# A nanobody against excinuclease ABC subunit C

The target is excinuclease ABC subunit C, a bacterial DNA repair protein, from Candidatus Giovannonibacteria. The sequence used may cover just one domain.

Target sequence: MYFVYVLQSQKDGIIHIGSTGNVEKRLLAHNAGKVSYTKHKKPWQLIYREEVRDKHRAFSLERFYKTPQGQSILKKKIESKSQA

Starting nanobody (VHH): QVQLVESGGGSVQAGGSLRLSCVASGDTDSIDVLGWFRQAPGKEREGVAALYKVFRNTYYADSVKGRFTVSLDNAKNTVYLQMNSLKPEDTALYYCAAKLSLLGLPFSPGSYDYWGQGTQVTVSA

Folding the sequences together gives this model.
């Protein structure tokens, strides 16, 4: 069981997209400053998560969401969830 | 293609208020972040506020927190910057900007794809 997740910096709003087997543990790591590419923008807030069958599919989806076409899809998923 | 037109600038005494408007037109559905920037003479353009459309949340530079508020009227494609408790150091040309990517630095001018022509705000002591 894997997840793709989206964090937003509470400092300046920058978005981070990642994948993990444990969202809660990974969020704690980001907020403890243990991730070099996110440490300067902590604290982070979890704003979206999506369950994915396995690690490889989660990594592929993460990469897709970092593309312009993937961001269009991701935005629609977030909007659908917040309007529900 | 996005067009942005600012209005509402002017002159005000310190402690006063102004509300800037920025009307977006064209492919407005592609906009992910709306930002306000400012540039004083001889200084670099700096980020003031950012609004993320899909998350409906806002972020501010430390120098303006508590004094400035950004809001969006999505039906009118208009973003506002309410500026209260204005100080002489707020004097600048204020720009509205649109970012068509969800990723990237929200307070970096280089992250923004479209810009308005700017509206002047002058705050006298």
């Amino acid at each position: 069981m894997y997840f793709v997740y989206v964090l937003q910096s509470q400092k300046d709003g920058i978005i981070h997209i990642g994948s993990t087997g444990n969202v809660e543990k990974r969020l704690l790591a980001h907020n403890a400053g243990k991730v070099s590419y996110t440490k300067h923008k902590k604290p982070w807030q979890l704003i979206y998560r999506e369950e994915v069958r396995d690690k490889h599919r989660a990594f592929s989806l993460e990469r897709f969401y970092k593309t312009p076409q993937g961001q269009s899809i991701l935005k629609k998923k977030i909007e659908s969830k917040s309007q529900a | 293609q996005v067009q942005l037109v600012e209005s509402g600038g002017g002159s005000v005494q310190a402690g006063g208020s102004l509300r800037l408007s920025c009307v977006a037109s064209g492919d407005t559905d592609s906009i992910d972040v709306l930002g306000w920037f400012r540039q004083a003479p001889g200084k670099e353009r700096e980020g003031v506020a950012a609004l993320y459309k899909v998350f409906r949340n806002t972020y501010y530079a430390d120098s303006v927190k508590g004094r400035f508020t950004v809001s969006l009227d999505n039906a009118k494609n208009t973003v506002y910057l309410q500026m209260n408790s204005l100080k002489p150091e707020d004097t600048a040309l204020y720009y509205c900007a649109a970012k068509l990517s969800l990723l990237g630095l929200p307070f970096s001018p280089g992250s923004y794809d479209y810009w308005g022509q700017g509206t002047q705000v002058t705050v006298s002591a």

Numbering runs sequentially along each chain, without an antibody scheme. The site on the target spans strand residues Q8, S9, G13, I14, I15, I17 and I47, the Q10 to D12 loop, and helical residues K66, Q71, K75, I78 and E79.

All structures and outcomes here are computed predictions, untested by experiment. Every swap is in the binder, and each variant is compared with the parent sequence, meaning the best design so far.

## CDR3 and CDR2 around target I15

With L to V at position 102, the binder is expected to bind less tightly. This CDR3 residue keeps its backbone hydrogen bond to target Q71, and valine adds contact there. CDR2 changes too: binder F55 reaches target V6, Y48 and L74, while binder Y52 leaves target G13, binder V54 leaves target E79, and binder Y59 loses its hydrogen bond to target Q8. The shorter, branched side chain may shift how the whole binder sits.

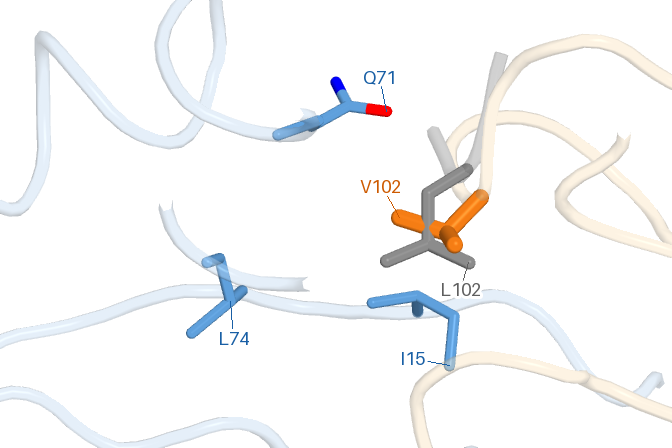
L to V at position 102 with target I15, Q71 and L74, showing the old side chain in gray, the new one in orange and target residues in blue. Only one of the repeated predictions is pictured each time, with dashes for its possible hydrogen bonds; only those that persist from model to model count as bonds in the text.

Entry for the variant with Y to F at position 52. Predicted verdict: improved binder. Tyrosine in this CDR2 position hydrogen bonds to the backbone of target G13 and lies against target G13 and I15. Phenylalanine gives up the bond but keeps the packing, and binder P106 now also meets target G13. The ring seems to matter more than the hydroxyl, which may be costly to bury. F52 enters the parent sequence.

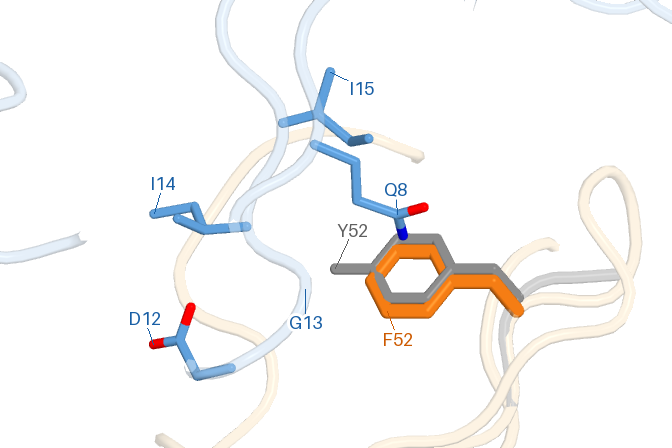
Y to F at position 52, with target Q8, D12, G13, I14 and I15.

Engineered into the parent sequence, L to R at position 103 and P to Y at position 106 greatly loosen predicted binding. In CDR3, L103 rests among target I15, I17, K66 and Q71, and P106 covers target D12 to I14. The variant has no reliable bound arrangement. Arginine brings charge near isoleucines and a lysine, and tyrosine replaces a compact, rigid residue, so either could be responsible.

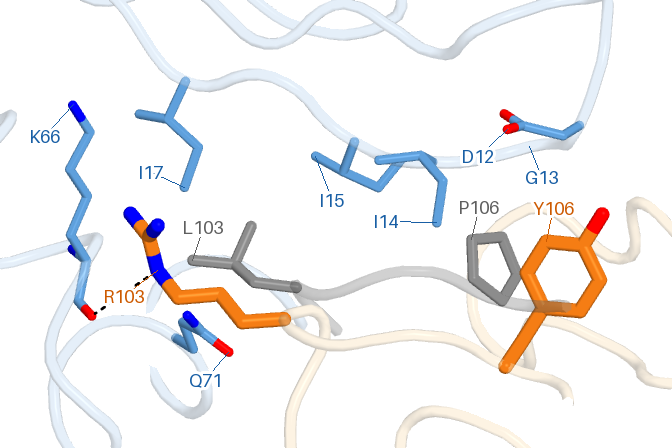
L to R at position 103 and P to Y at position 106, with target D12 to I15, I17, K66 and Q71.

## The target's K75 helix and the CDR2 face

In the event of D to Q at position 32, affinity will probably fall sharply. Aspartate in CDR1 forms a salt bridge with target K75, and with glutamine the binder cannot be placed with confidence. The swap both removes the charge and lengthens the side chain, and this variant alone cannot separate those effects.

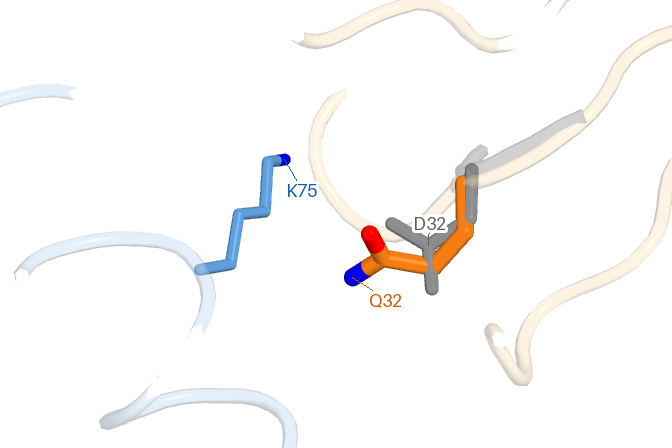
D to Q at position 32, with target K75.

Predicted affinity after F to I at position 55: improved. Phenylalanine in CDR2 touches target I15, I47 and I78, whereas isoleucine touches target Q8 and I47. Binder Y59 also gains a hydrogen bond to the backbone of target S9. A smaller hydrophobic group may let CDR2 settle closer to this strand. I55 joins F52 in the parent sequence.

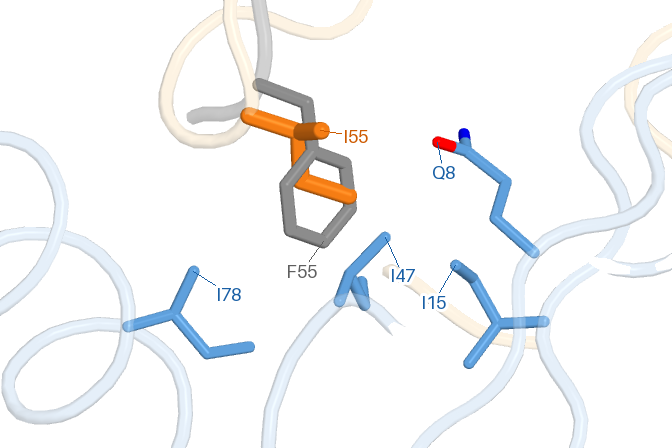
F to I at position 55, with target Q8, I15, I47 and I78.

Binding-wise, the variant with D to I at position 32 is predicted to be impaired. The salt bridge to target K75 becomes a nonpolar contact, and binder S101 loses its hydrogen bond to target Q71. Binder D29 gains a backbone hydrogen bond to target K75, and binder L102 gains contact with target I15 and Q71, but these evidently fall short. Like glutamine, isoleucine may be too bulky here.

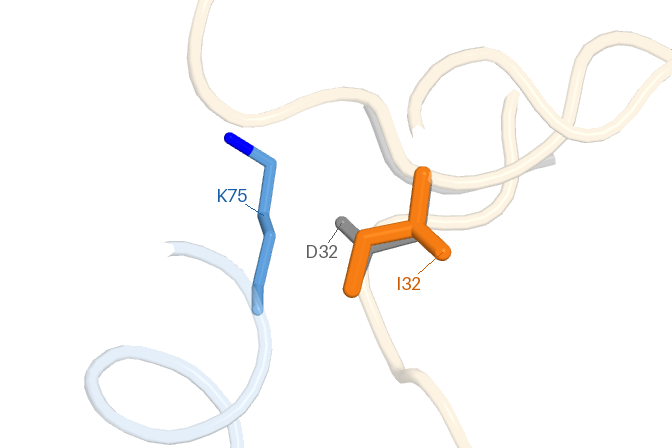
D to I at position 32, with target K75.

With F to D at position 52, the binder is expected to bind far less tightly. The parent's ring lies over target G13, and the variant yields no dependable complex. Glycine leaves its backbone open to a flat ring, whereas aspartate offers little surface and carries a charge that is hard to bury.

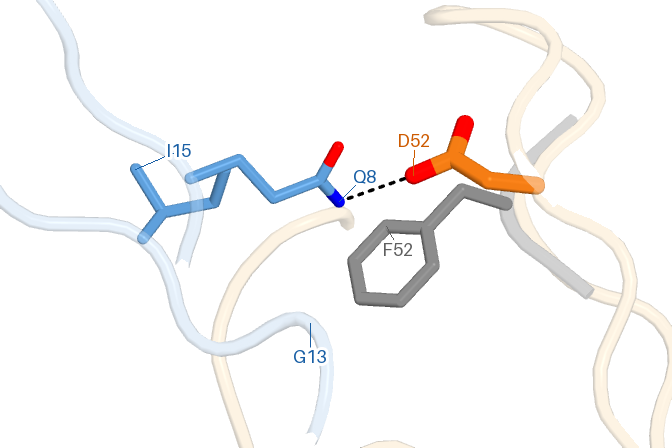
F to D at position 52, with target Q8, G13 and I15.

Entry for the variant with Y to K at position 59 and L to Q at position 103. Predicted verdict: severely impaired binder. Y59 in CDR2 hydrogen bonds to target Q8 and the S9 backbone while lying across target Q8, Q10, D12 and G13. L103 covers target I15 and I17. Replacing both with flexible polar side chains leaves the binding mode unresolved, and the blame cannot be divided.

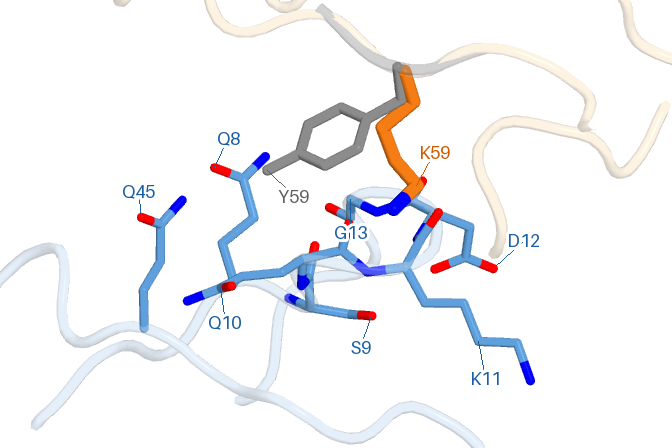
Y to K at position 59, overlaid on the parent's pose, with target Q8 to G13 and Q45.

Engineered into the parent sequence, V to E at position 54 is modelled to loosen binding greatly. Valine in CDR2 sits against target K75, I78 and E79, and glutamate keeps only K75. Binder R56 gains a salt bridge to target E79, but binder I55 leaves target Q8, and the hydrogen bonds from binder Y59 to target S9 and binder S101 to target Q71 disappear. An acid probably sits poorly beside the target's nonpolar I78 and acidic E79.

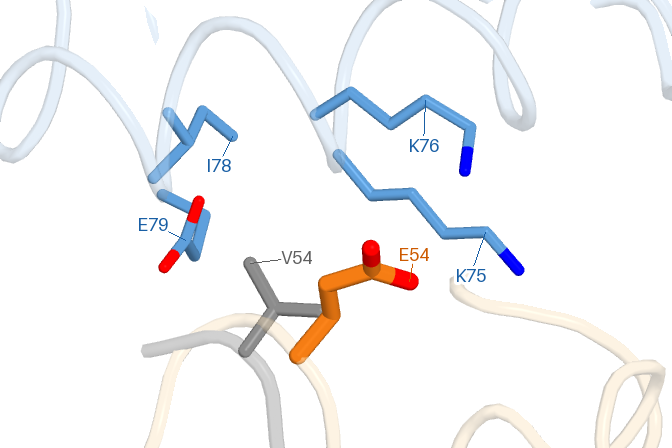
V to E at position 54, with target K75, K76, I78 and E79.

In the event of Y to L at position 59, affinity will probably drop steeply. Leucine loses tyrosine's hydrogen bonds and touches only target D12. The losses spread: binder I55 leaves target Q8, binder L103 leaves target I17, and binder S101 no longer bonds to target Q71. This polar stretch of the target appears to need tyrosine's broad ring, its hydroxyl, or both.

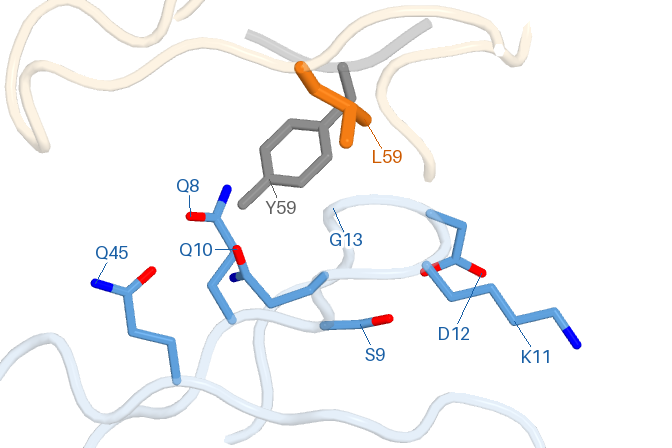
Y to L at position 59, with target Q8 to G13 and Q45.

Predicted affinity after N to L at position 57: greatly reduced. Asparagine in CDR2 hydrogen bonds to target Q8, and with leucine no credible docking emerges. Leucine is similar in size but cannot pair with the glutamine amide, which suggests that polarity matters here.

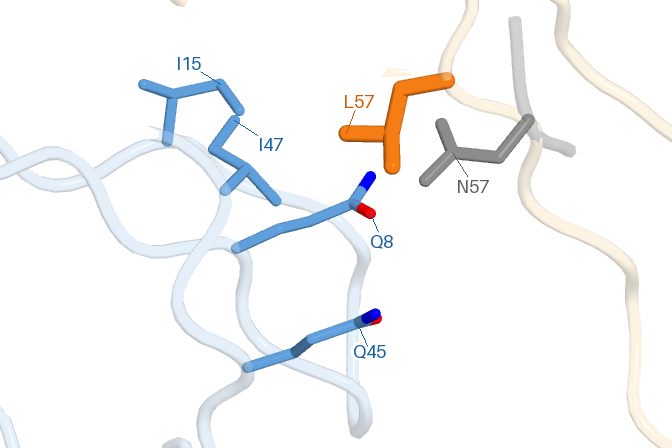
N to L at position 57, with target Q8, I15, Q45 and I47.

## The CDR3 loop and its neighbours

Binding-wise, the variant with L to Y at position 102 and G to N at position 104 is predicted to be badly impaired. In the parent, the L102 backbone bonds to target Q71 and G104 only grazes target I14. The variant's placement is uncertain. Tyrosine may crowd the target helix, or the loop may need glycine's small size and flexibility; the pair cannot tell us which.

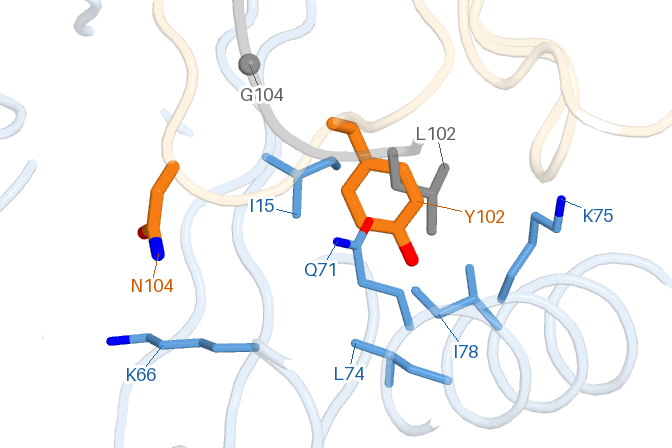
L to Y at position 102 and G to N at position 104, with target I15, K66, Q71, L74, K75 and I78.

With F to L at position 107, the binder is expected to bind less tightly. Phenylalanine in CDR3 touches target D12, while leucine makes no consistent contact. Binder D29 gains its backbone bond to target K75, but binder F52 leaves target G13 and binder P106 leaves target I14. The ring may help brace these neighbours against the strand.

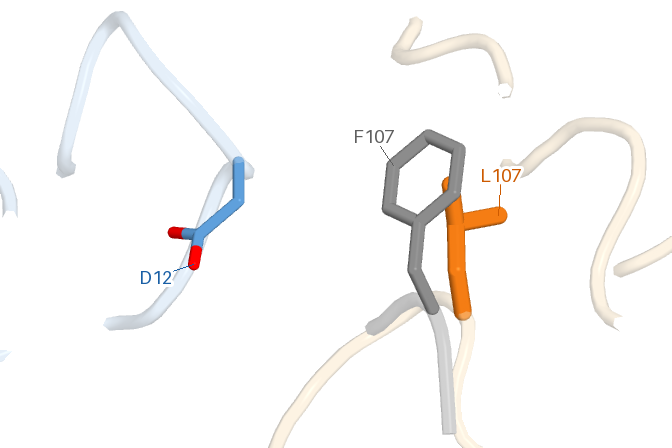
F to L at position 107, with target D12.

Entry for the variant with F to Q at position 52. Predicted verdict: strongly impaired binder. The ring over target G13 is gone, and no trustworthy complex results. Since neutral glutamine fares as poorly as aspartate, the likely problem for both is the loss of a flat, nonpolar face.

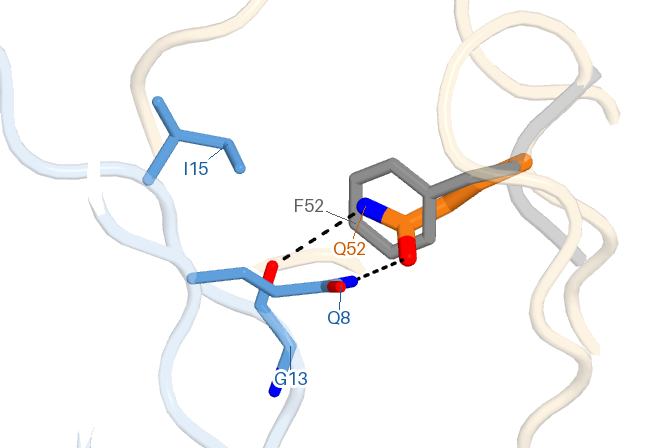
F to Q at position 52, with target Q8, G13 and I15.

Engineered into the parent sequence, D to N at position 32 roughly preserves predicted binding. The salt bridge is lost and asparagine only brushes target K75, but binder D29 bonds to that lysine through its backbone and binder L102 reaches target I15. The charge thus looks dispensable. Set beside glutamine and isoleucine, this points to a preference for a short polar side chain. The parent keeps D32.

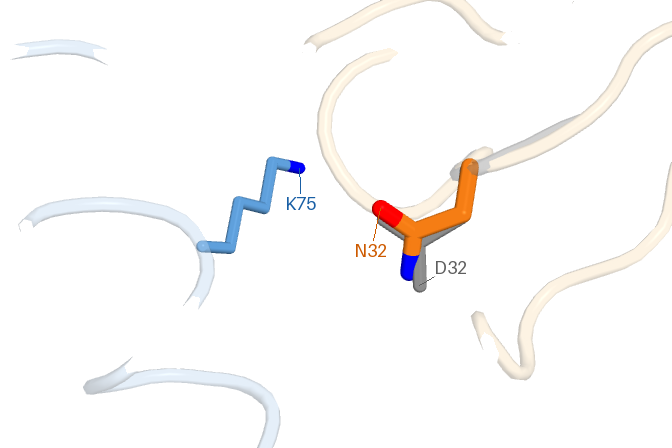
D to N at position 32, with target K75.

In the event of L to N at position 103, affinity will probably decrease greatly. Leucine's contacts with target I15, I17, K66 and Q71 shrink to a faint touch on Q71. Binder S101 and L102 lose their hydrogen bonds to target Q71, and binder F107 leaves target D12. New contacts from binder D32 to target K75 and binder Y59 to target S9 do not compensate. Leucine appears to be the hydrophobic anchor of CDR3, consistent with the earlier pairs containing arginine or glutamine here.

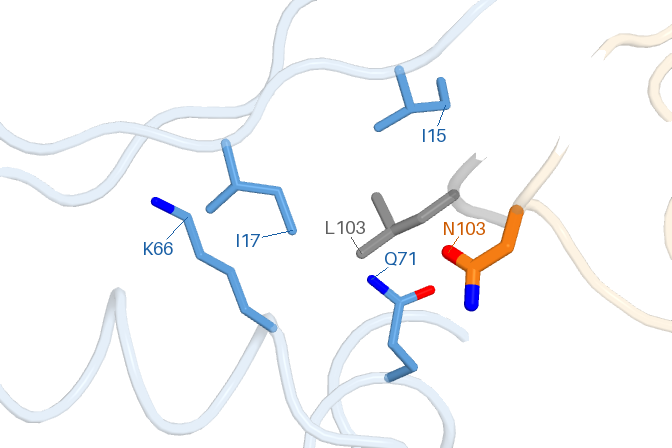
L to N at position 103, with target I15, I17, K66 and Q71.

Predicted affinity after G to V at position 104 and P to Y at position 106: sharply reduced. The parent's glycine skims target I14 and its proline lies along target D12 to I14, but the variant finds no well-defined position. Both swaps add bulk and change the backbone's preferences, so either may distort the loop.

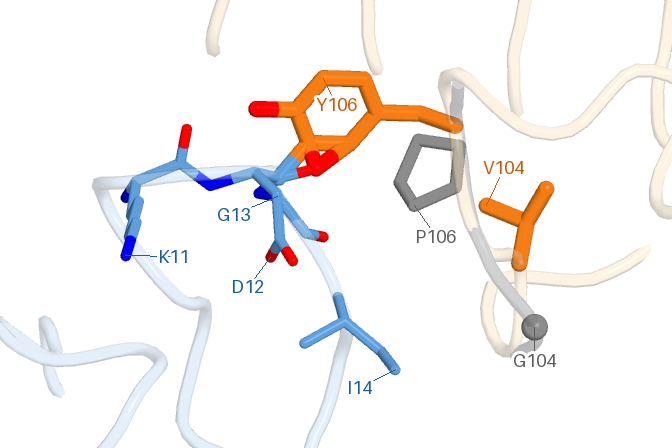
G to V at position 104 and P to Y at position 106, with target K11, D12, G13 and I14.

## Beside target Q8 and I14

Binding-wise, the variant with N to I at position 57 is predicted to be heavily impaired. Isoleucine cannot make asparagine's hydrogen bond to target Q8, and the modelled complex is unreliable. The result matches leucine and strengthens the case for a polar group.

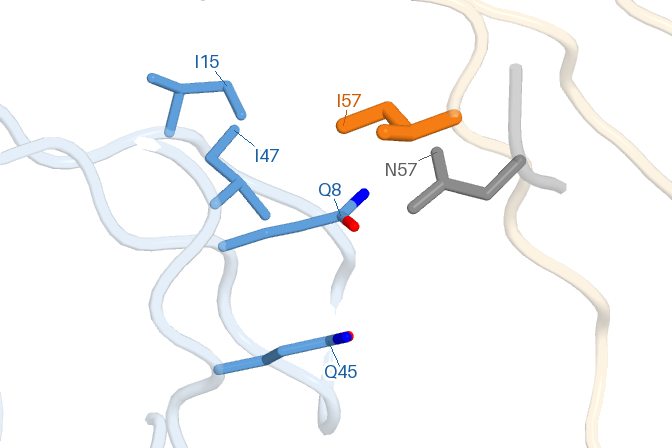
N to I at position 57, with target Q8, I15, Q45 and I47.

With N to T at position 57 and L to P at position 105, the binder is expected to bind more tightly. Threonine keeps the hydrogen bond to target Q8 and also nestles against it, while proline in CDR3 keeps leucine's contact with target I14. Binder D29 gains the backbone bond to target K75, and binder F52 regains target I15. Threonine branches like isoleucine but has a hydroxyl, and proline may stiffen the loop, though neither can be credited alone. Both swaps are carried forward.

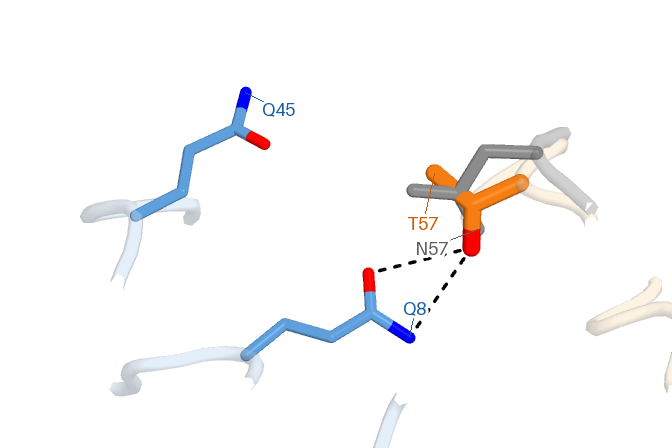
N to T at position 57, with target Q8 and Q45.

## What the target wants

The best design carries F52, I55, T57 and P105. It is predicted to bind far better than the starting nanobody, with a confidently modelled interface.

Final sequence: QVQLVESGGGSVQAGGSLRLSCVASGDTDSIDVLGWFRQAPGKEREGVAALFKVIRTTYYADSVKGRFTVSLDNAKNTVYLQMNSLKPEDTALYYCAAKLSLLGPPFSPGSYDYWGQGTQVTVSA

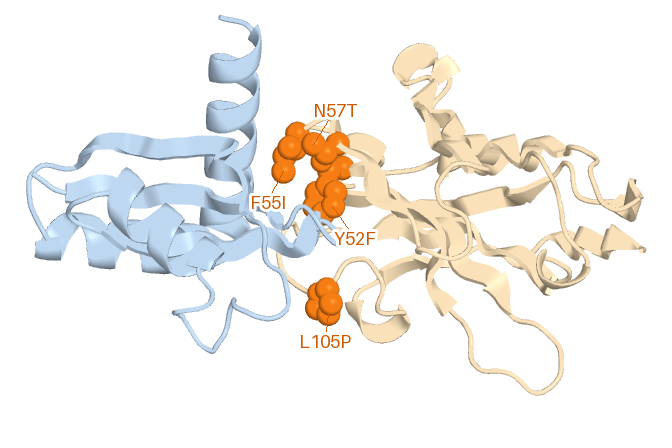
The whole final complex, with the target in pale blue, the binder in pale orange and side chains that differ from the start as orange spheres.

In CDR2, the predictions favor an aromatic ring at binder position 52 over target G13 and I15, with phenylalanine ahead of tyrosine. They favor valine over glutamate at 54 against the target helix, and isoleucine over phenylalanine at 55 near target I47. Target Q8 appears to want hydrogen-bonding partners: threonine or asparagine at binder position 57, and tyrosine at 59.

In CDR3, they favor L103 against target I15 and I17, with binder S101 and L102 bonding to target Q71. Binder G104, P105 and P106 follow the strand around target I14, though these positions are only ever changed in paired swaps, and binder F107 meets target D12. In CDR1, position 32 does best with aspartate or asparagine beside target K75.

The predictions argue against replacing the ring at binder position 52 or the leucine at 103 with polar residues, and against purely aliphatic side chains at 57 or 59. They also disfavor an acid at 54, added bulk at 32, valine at 102, leucine at 107, and paired bulky swaps within CDR3.